Designing a minibinder against a ferredoxin subunit

A protein surface that mixes exposed strand backbone, small hydrophobic side chains and many carboxylates poses a chemical problem: a partner must cover the nonpolar parts while compensating the polar groups for the water they lose. The target here was such a protein, the ferredoxin subunit of a non-heme iron oxygenase from Actinomycetota. All structures and binding effects described below were computed, not measured.

Target sequence: MGADQVERGDVVEVRVDGCQLAIVRTQGDAYFAMDALCTHGRANLAEGFVDGDEIECPKHNGRFNVATGEAVAHPAKVSVRTHPCQVRDGRVEVQL

Starting binder sequence: DLYINARAVTRRPAPDGSGYWVRLELYAPGMDESEIRSLLREFRRRKRRRRRARRRRRKKKKKKKQ

Backbone model:
């Protein structure tokens, strides 16, 4: 996965090694990996909207910090798990 | 529907023993890298259209309550 395959301010879904992940690239050109499933169940954060350092759930108004996974706006209450994410030789890597 | 898959190209133990680093690759049968990039751009456009439609519905719902 090339780093440039994720646009700034966008998110791409990745399923690897039994994990369903949302790979986020912020407008500030930083990369983060989060579990794709929103903690209130059935929404896929990879279908959501990146806004600054936050991602908005596609079905609900819930928002999460992309770096920490913390719920930052109602109705989100429980954090989303994050994974270390880096770019190495122009490619995205995730620590599992 | 068209799908883009992911896979691990390499797996490398983290130096601190906390897990392993996975190098990712996106792939789709019969598509080259340029085609995959085009499909990712289309998915982004669809998400943006859905967000705009959802925001319009929420604004309309607010007006009815006033």
């Amino acid at each position: 996965m090339g780093a440039d395959q994720v646009e700034r301010g966008d998110v791409v879904e990745v399923r690897v090694d039994g994990c369903q992940l949302a790979i986020v690239r912020t407008q500030g050109d930083a990369y983060f990996a989060m579990d794709a499933l929103c903690t209130h169940g059935r929404a896929n954060l990879a279908e959501g909207f990146v806004d600054g350092d936050e991602i908005e759930c596609p079905k609900h108004n819930g928002r999460f910090n992309v770096a920490t996974g913390e719920a930052v706006a109602h109705p989100a209450k429980v954090s989303v798990r994050t994974h270390p994410c880096q770019v190495r030789d122009g490619r995205v890597e995730v620590q599992l | 529907d068209l799908y883009i898959n992911a896979r691990a190209v390499t797996r490398r133990p983290a130096p601190d023993g906390s897990g392993y680093w996975v190098r990712l690759e996106l792939y789709a049968p019969g598509m080259d890298e340029s085609e995959i990039r085009s499909l990712l751009r289309e998915f982004r456009r669809r998400k943006r259209r859905r967000r705009r439609a959802r925001r319009r519905r929420r604004k309309k719902k607010k007006k009815k309550k006033q």

In the starting model, the second strand of the 66-residue binder paired with the target's C-terminal strand, while a long, basic helix ran past target Asp4, Asp10, Glu47 and Glu56. Each variant carried one or more swaps in the binder and was compared with the working design, the best found up to that point.

What p.Ile36Asn did to predicted binding was weaken it greatly. Ile36, in the helix, had only grazed target Gln5, and Asn36 held no lasting contact, but neighboring binder Arg37 lost its hold on target Asp4 and Gln5. Asparagine is polar and a poor helix former, so it may have unsettled this part of the binder.

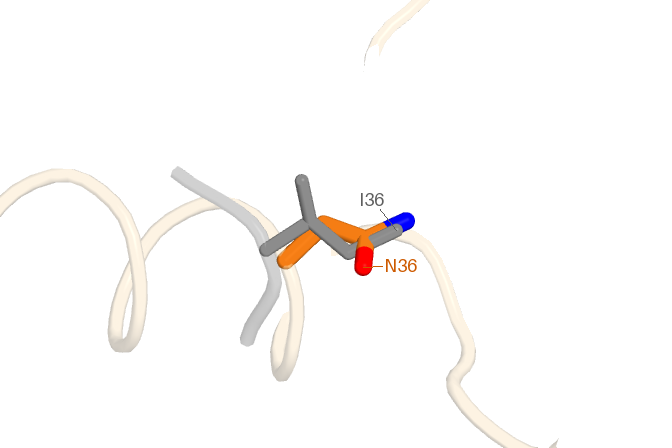
The p.Ile36Asn site, with the old binder overlaid on the new pose, the old side chain gray and the new one orange; target residues, blue in close-ups, are too distant to appear. The close-ups each come from a single predicted structure, whose polar contacts are dashed; the discussion ignores those that don't recur across predictions.

For this binder, p.Ala6Thr/p.Arg11Ile/p.Arg23Gln hindered modelled binding. On the first strand, Thr6 added a hydrogen bond to the backbone of target Arg15, but Ile11 gave up the salt bridge to target Asp17. On the second, Gln23 kept its packing without bridging to target Asp89 and Glu93. The lost charge pairs probably outweighed the gain.

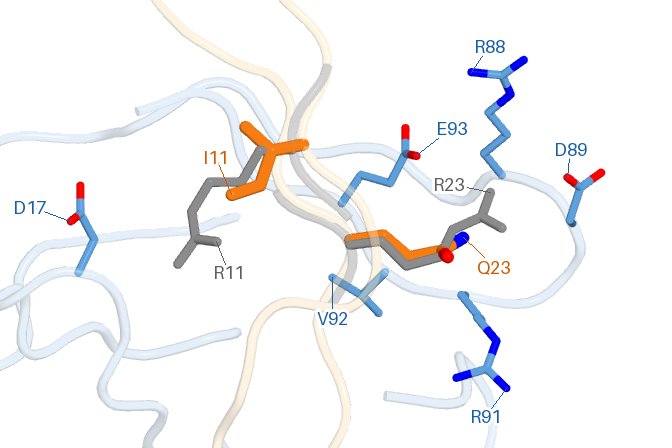
Swaps p.Arg23Gln and p.Arg11Ile, with target Asp17, Asp89, Arg91 and Glu93.

The computed effect of p.Arg12Asp/p.Arg23His/p.Arg54Val was reduced target engagement. Strand residue Asp12 and helix residue Val54 lost the salt bridges to target Glu93 and Glu56, respectively, and His23 offered Glu93 a hydrogen bond in place of a charge pair. Removing positive charge opposite carboxylates was a plausible cause, though no single swap could be blamed.

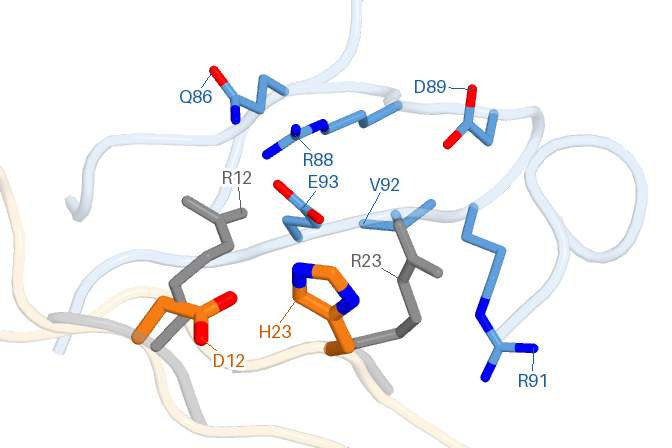
Swaps p.Arg23His and p.Arg12Asp, with target Arg88, Asp89 and Glu93.

When placed in the working design, p.Tyr20Trp/p.Leu24Lys/p.Glu25Asp shifted predicted binding sharply for the worse. These second-strand swaps left no reliable model of the complex, so new contacts could not be assigned. Tyr20 had paired with target Leu96, and Leu24 had nestled against target Met1, Val14 and Val16, a nonpolar setting likely to resist a charged lysine.

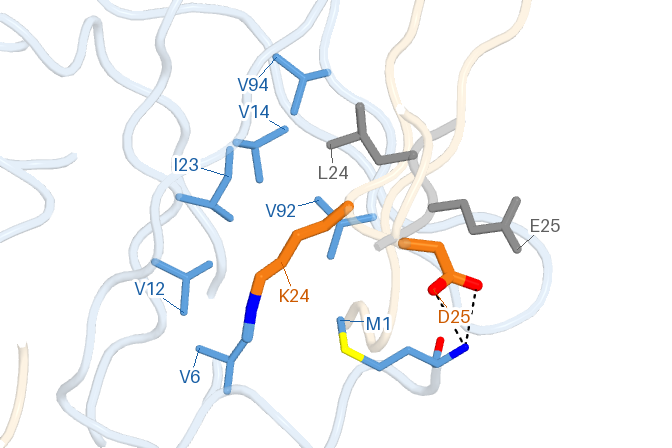
Swaps p.Leu24Lys and p.Glu25Asp, with target Met1, Val14, Val92 and Val94.

The swap p.Ile4Val appeared to improve binding in the prediction. Neither side chain at this loop position touched the target steadily, so local contacts did not explain the gain. Elsewhere, binder Glu33 gained a backbone hydrogen bond to target Gln5 and binder Arg41 a salt bridge to target Glu7, while some contacts farther along the helix lapsed. This variant became the working design.

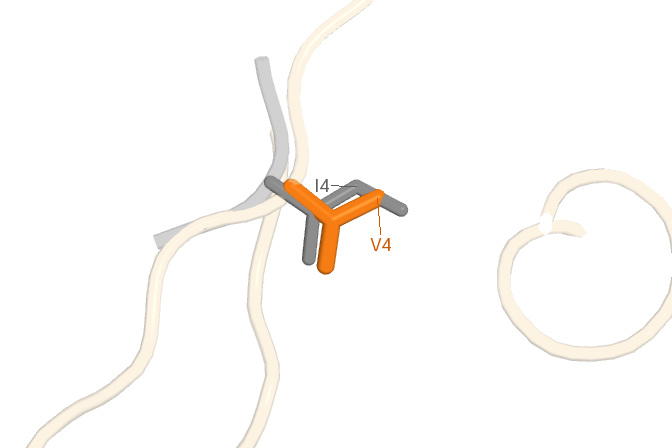
The p.Ile4Val site, with no target residue near enough to draw.

What p.Glu25Asp/p.Leu26Phe/p.Arg55Tyr did to computed binding was weaken it severely. Asp25 gained a salt bridge to target Arg91, and Tyr55, in the helix, found no steady partner. Strand residue Leu26 had rested on target Met1, whereas Phe26 reached target Gln5, Val6, Val12 and Val14. The ring may have crowded its neighbors, since binder Leu24 and Leu40 lost their packing against target Met1 and Val12.

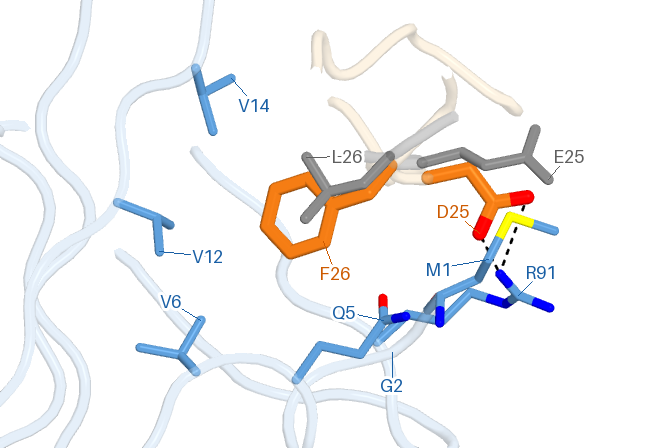
Swaps p.Leu26Phe and p.Glu25Asp, with target Met1, Gln5, Val12 and Arg91.

The combination p.Ala14Leu/p.Arg23Lys/p.Glu25Ile hindered predicted binding. Loop residue Leu14 settled against target Gln95, but binder Ser18 lost its hydrogen bond there, and Ile25 stayed peripheral. Lys23 retained the positive charge without the salt bridges to target Asp89 and Glu93, suggesting that arginine's reach and broad guanidinium group mattered too.

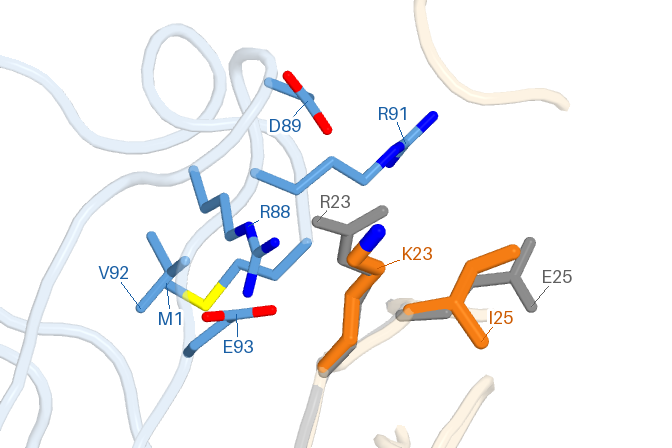
Swaps p.Arg23Lys and p.Glu25Ile, with target Met1, Asp89, Arg91 and Glu93.

The effect of p.Arg37Tyr was to reduce modelled target engagement. From the helix, Arg37 had hydrogen-bonded to the backbone of target Asp4 and formed a salt bridge with target Glu7. Tyrosine still lay against target Gln5, but dropped the Asp4 bond and gave Glu7 only a hydrogen bond, apparently a poorer match for this acidic patch.

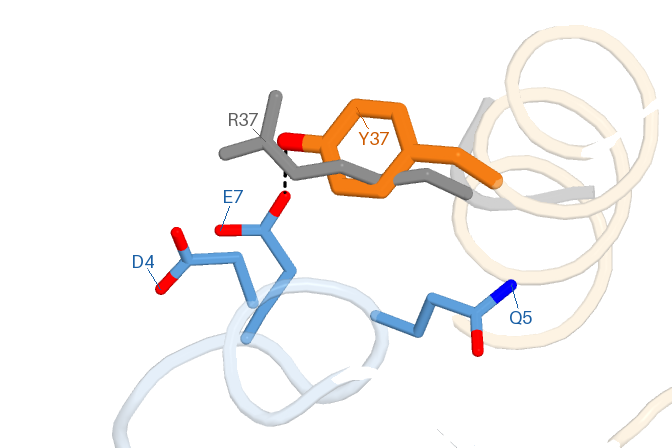
The p.Arg37Tyr swap, with target Asp4, Gln5 and Glu7.

Introduced into the working design, p.Ala6Gln/p.Glu33Tyr/p.Arg54Lys shifted computed binding unfavorably. Gln6 and Lys54 gained hydrogen bonds to the target backbone at Arg15 and Pro58, and helix residue Tyr33 spread over target Gly2, Asp4 and Gln5. These added contacts left the decline unexplained.

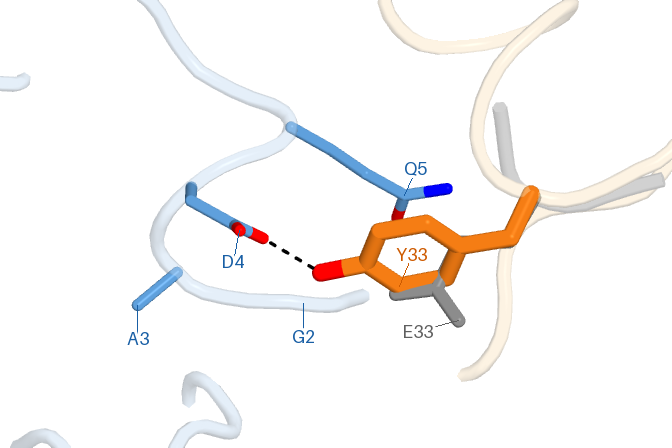
The p.Glu33Tyr swap, with target Gly2, Ala3, Asp4 and Gln5.

The swap p.Lys63Pro appeared to have essentially no effect on predicted binding and was not kept. Neither residue engaged the target. Proline disrupts helices, but so near the binder's C-terminus any disturbance probably stayed clear of the interface.

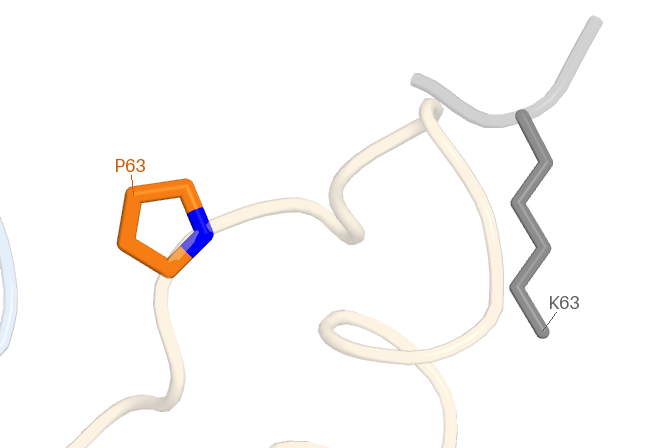
The p.Lys63Pro site, with the old binder overlaid on the new pose and no target residue in range.

What p.Arg51Phe did to modelled binding was leave it about as it was, and arginine stayed. Phe51, in the helix, lay against target Phe49 and Glu56, giving up salt bridges to target Asp51 and Glu56 but also removing a positive charge near target Arg63. Aromatic packing and relief of repulsion may have offset the loss.

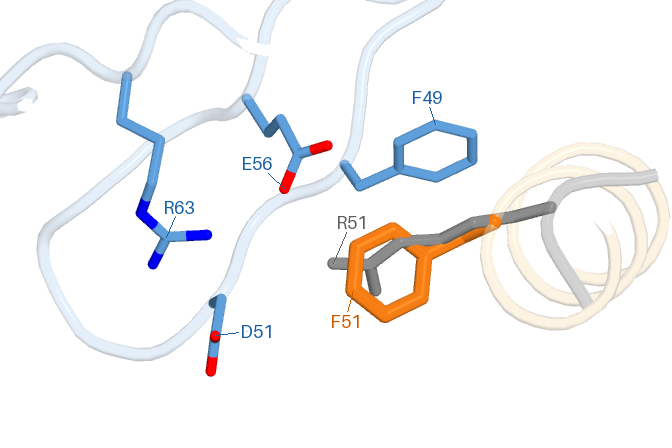
The p.Arg51Phe swap, with target Phe49, Asp51, Glu56 and Arg63.

For this binder, p.Ser18Lys/p.Val22Ile/p.Glu25Lys hindered computed binding. Loop residue Lys18 bonded to target Gln95 through its backbone, Ile22 preserved the strand pairing with target Val94, and Lys25 scarcely met the target. Binder Tyr20, however, lost its hydrogen bond to target Asp17 and its packing against target Leu96, perhaps reflecting a less snug fit along the strand.

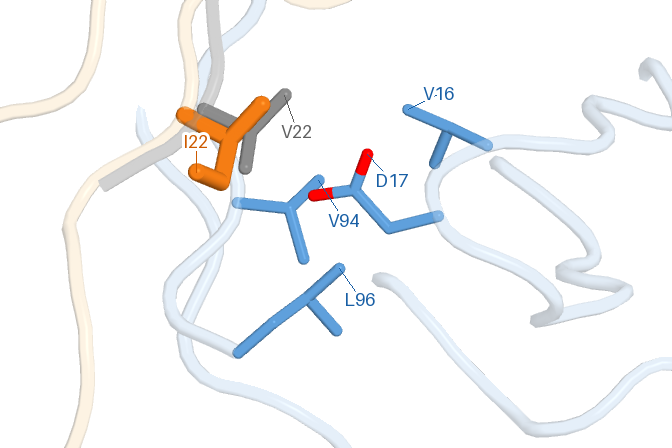
The p.Val22Ile swap, with target Val16, Asp17, Val94 and Leu96.

With p.Lys60Ile, predicted target engagement was comparable to that of the working design, which was retained. This position late in the helix made no persistent target contact with either side chain, so its charge seemed dispensable.

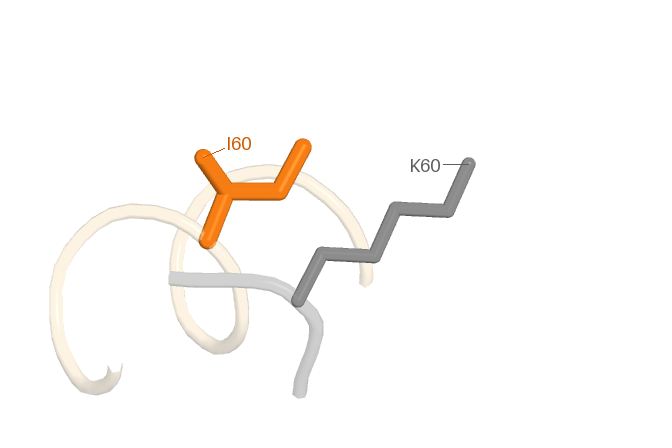
The p.Lys60Ile site, with no target residue near enough to draw.

When placed in the working design, p.Arg44Tyr shifted modelled binding strongly for the worse. Helix residue Arg44 had hydrogen-bonded to the backbone of target Arg8. Tyrosine instead bonded to the target backbone at Gln5 and Glu7, while binder Glu33 and Arg37 lost contacts with Gln5. Fitting in the rigid ring may have displaced the start of the helix.

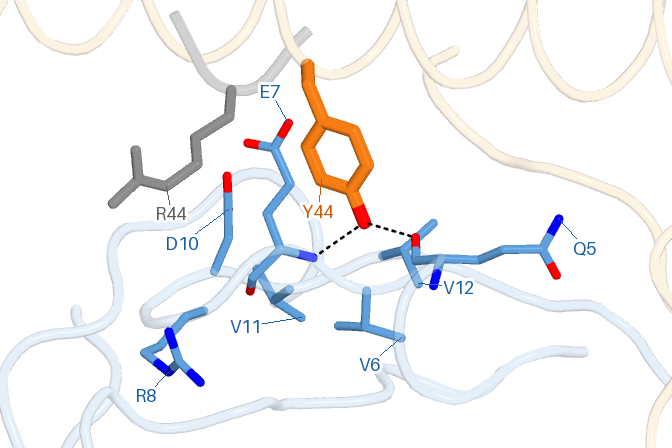
The p.Arg44Tyr swap, with target Gln5, Val6, Glu7, Arg8 and Asp10.

The swap p.Leu26Glu appeared to impair predicted binding greatly. Glu26 exchanged packing against target Met1 for a hydrogen bond to target Gln5 and a salt bridge to target Arg91, and binder Glu33 and Arg37 again lost contacts with Gln5. Together with the phenylalanine variant, this suggested that position 26 suited a nonpolar side chain of moderate size.

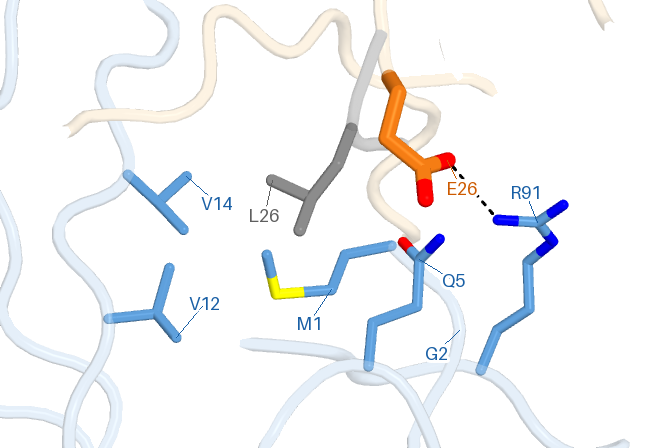
The p.Leu26Glu swap, with target Met1, Gln5 and Arg91.

What p.Leu24Ile/p.Glu33His/p.Arg58Ser did to computed binding was strengthen it, and all three swaps entered the working design. Ile24 kept the backbone hydrogen bonds to target Met1 and Val92, trading packing against target Val16 for Val94. Ser58 lost only a glancing contact. His33 added hydrogen bonds to target Asp4 and Gln5 and removed a negative charge beside Asp4, making it a plausible contributor.

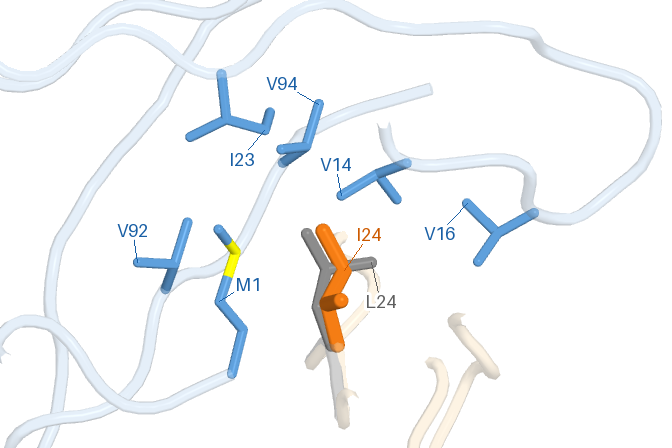
The p.Leu24Ile swap, with target Met1, Val14, Val16, Val92 and Val94.

The reversion p.Ile24Leu was binding-neutral in the prediction, so Ile24 remained. Leucine returned from target Val94 to Val16 with the backbone pairing intact. The hydrophobic patch evidently accepted either isomer, which pointed to His33, Ser58 or both as the source of the preceding gain.

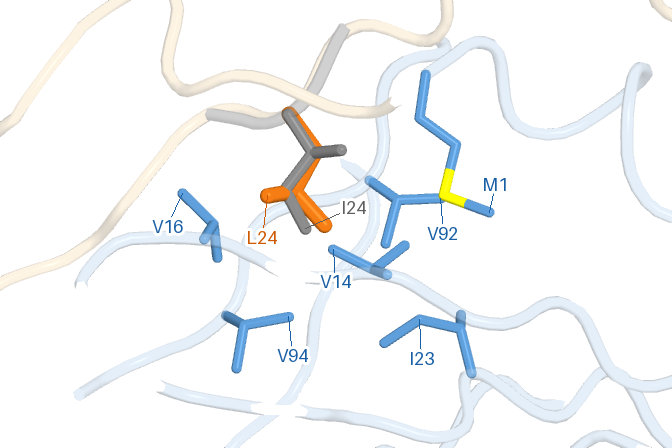
The p.Ile24Leu swap, with target Met1, Val14, Val16, Val92 and Val94.

The effect of p.Ile24Leu/p.His33Glu/p.Arg51Thr was reduced target engagement in the model. Glu33 gained a salt bridge to target Arg91 but lost histidine's side-chain hydrogen bonds. Thr51 still touched target Phe49 but no longer bridged to target Asp51 and Glu56. Since Leu24 alone had been neutral, the cost probably arose at position 33, position 51 or both.

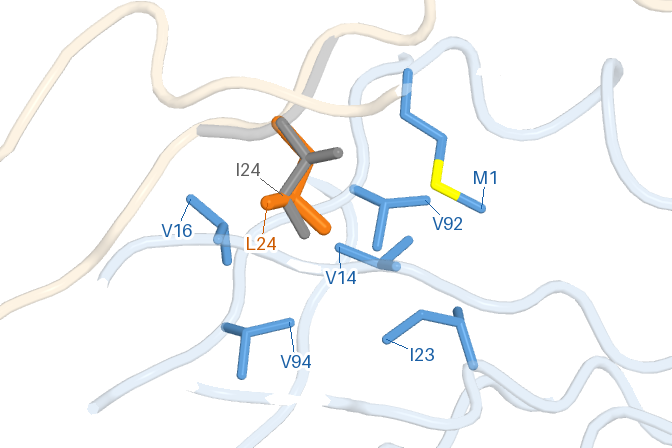
The p.Ile24Leu swap in this variant, with target Met1, Val14, Val16 and Val94.

The best design overall was therefore p.Ile4Val/p.Leu24Ile/p.Glu33His/p.Arg58Ser. It was predicted to bind far better than the starting binder, and its interface was modelled with confidence.

Final binder sequence: DLYVNARAVTRRPAPDGSGYWVRIELYAPGMDHSEIRSLLREFRRRKRRRRRARRRRSKKKKKKKQ

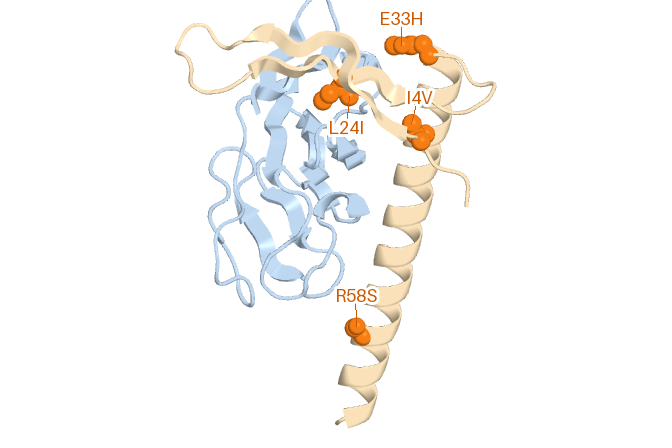
The whole final complex, with the target pale blue, the binder pale orange and the side chains that differ from the start as orange spheres.

The predictions favored a binder whose residues 20, 22 and 24 paired, backbone to backbone, with target Leu96, Val94 and Val92. Binder Trp21 lay broadly across that region, though it was never varied. Leucine or isoleucine at binder position 24 and leucine at 26 suited the nonpolar patch around target Met1. Histidine at 33, facing target Asp4 and Gln5, was the likely preference, and valine at 4 helped for reasons the contacts did not reveal.

Around this core, the predictions favored basic side chains opposite the target's acids: binder Arg11 at Asp17, Arg12 and Arg23 at Glu93, Arg37 and Arg44 along the target's N-terminal segment, and binder Lys47, Arg48, Arg51, Arg54 and Arg55 toward target Asp10, Asp51 and Glu56. Single swaps supported arginine at 37 and 44, whereas 51 also accepted phenylalanine. The models disfavored tyrosine at 37 or 44, asparagine at 36 and glutamate at 26, and, on evidence from combined swaps only, lysine at 24, phenylalanine at 26 and the loss of Arg23.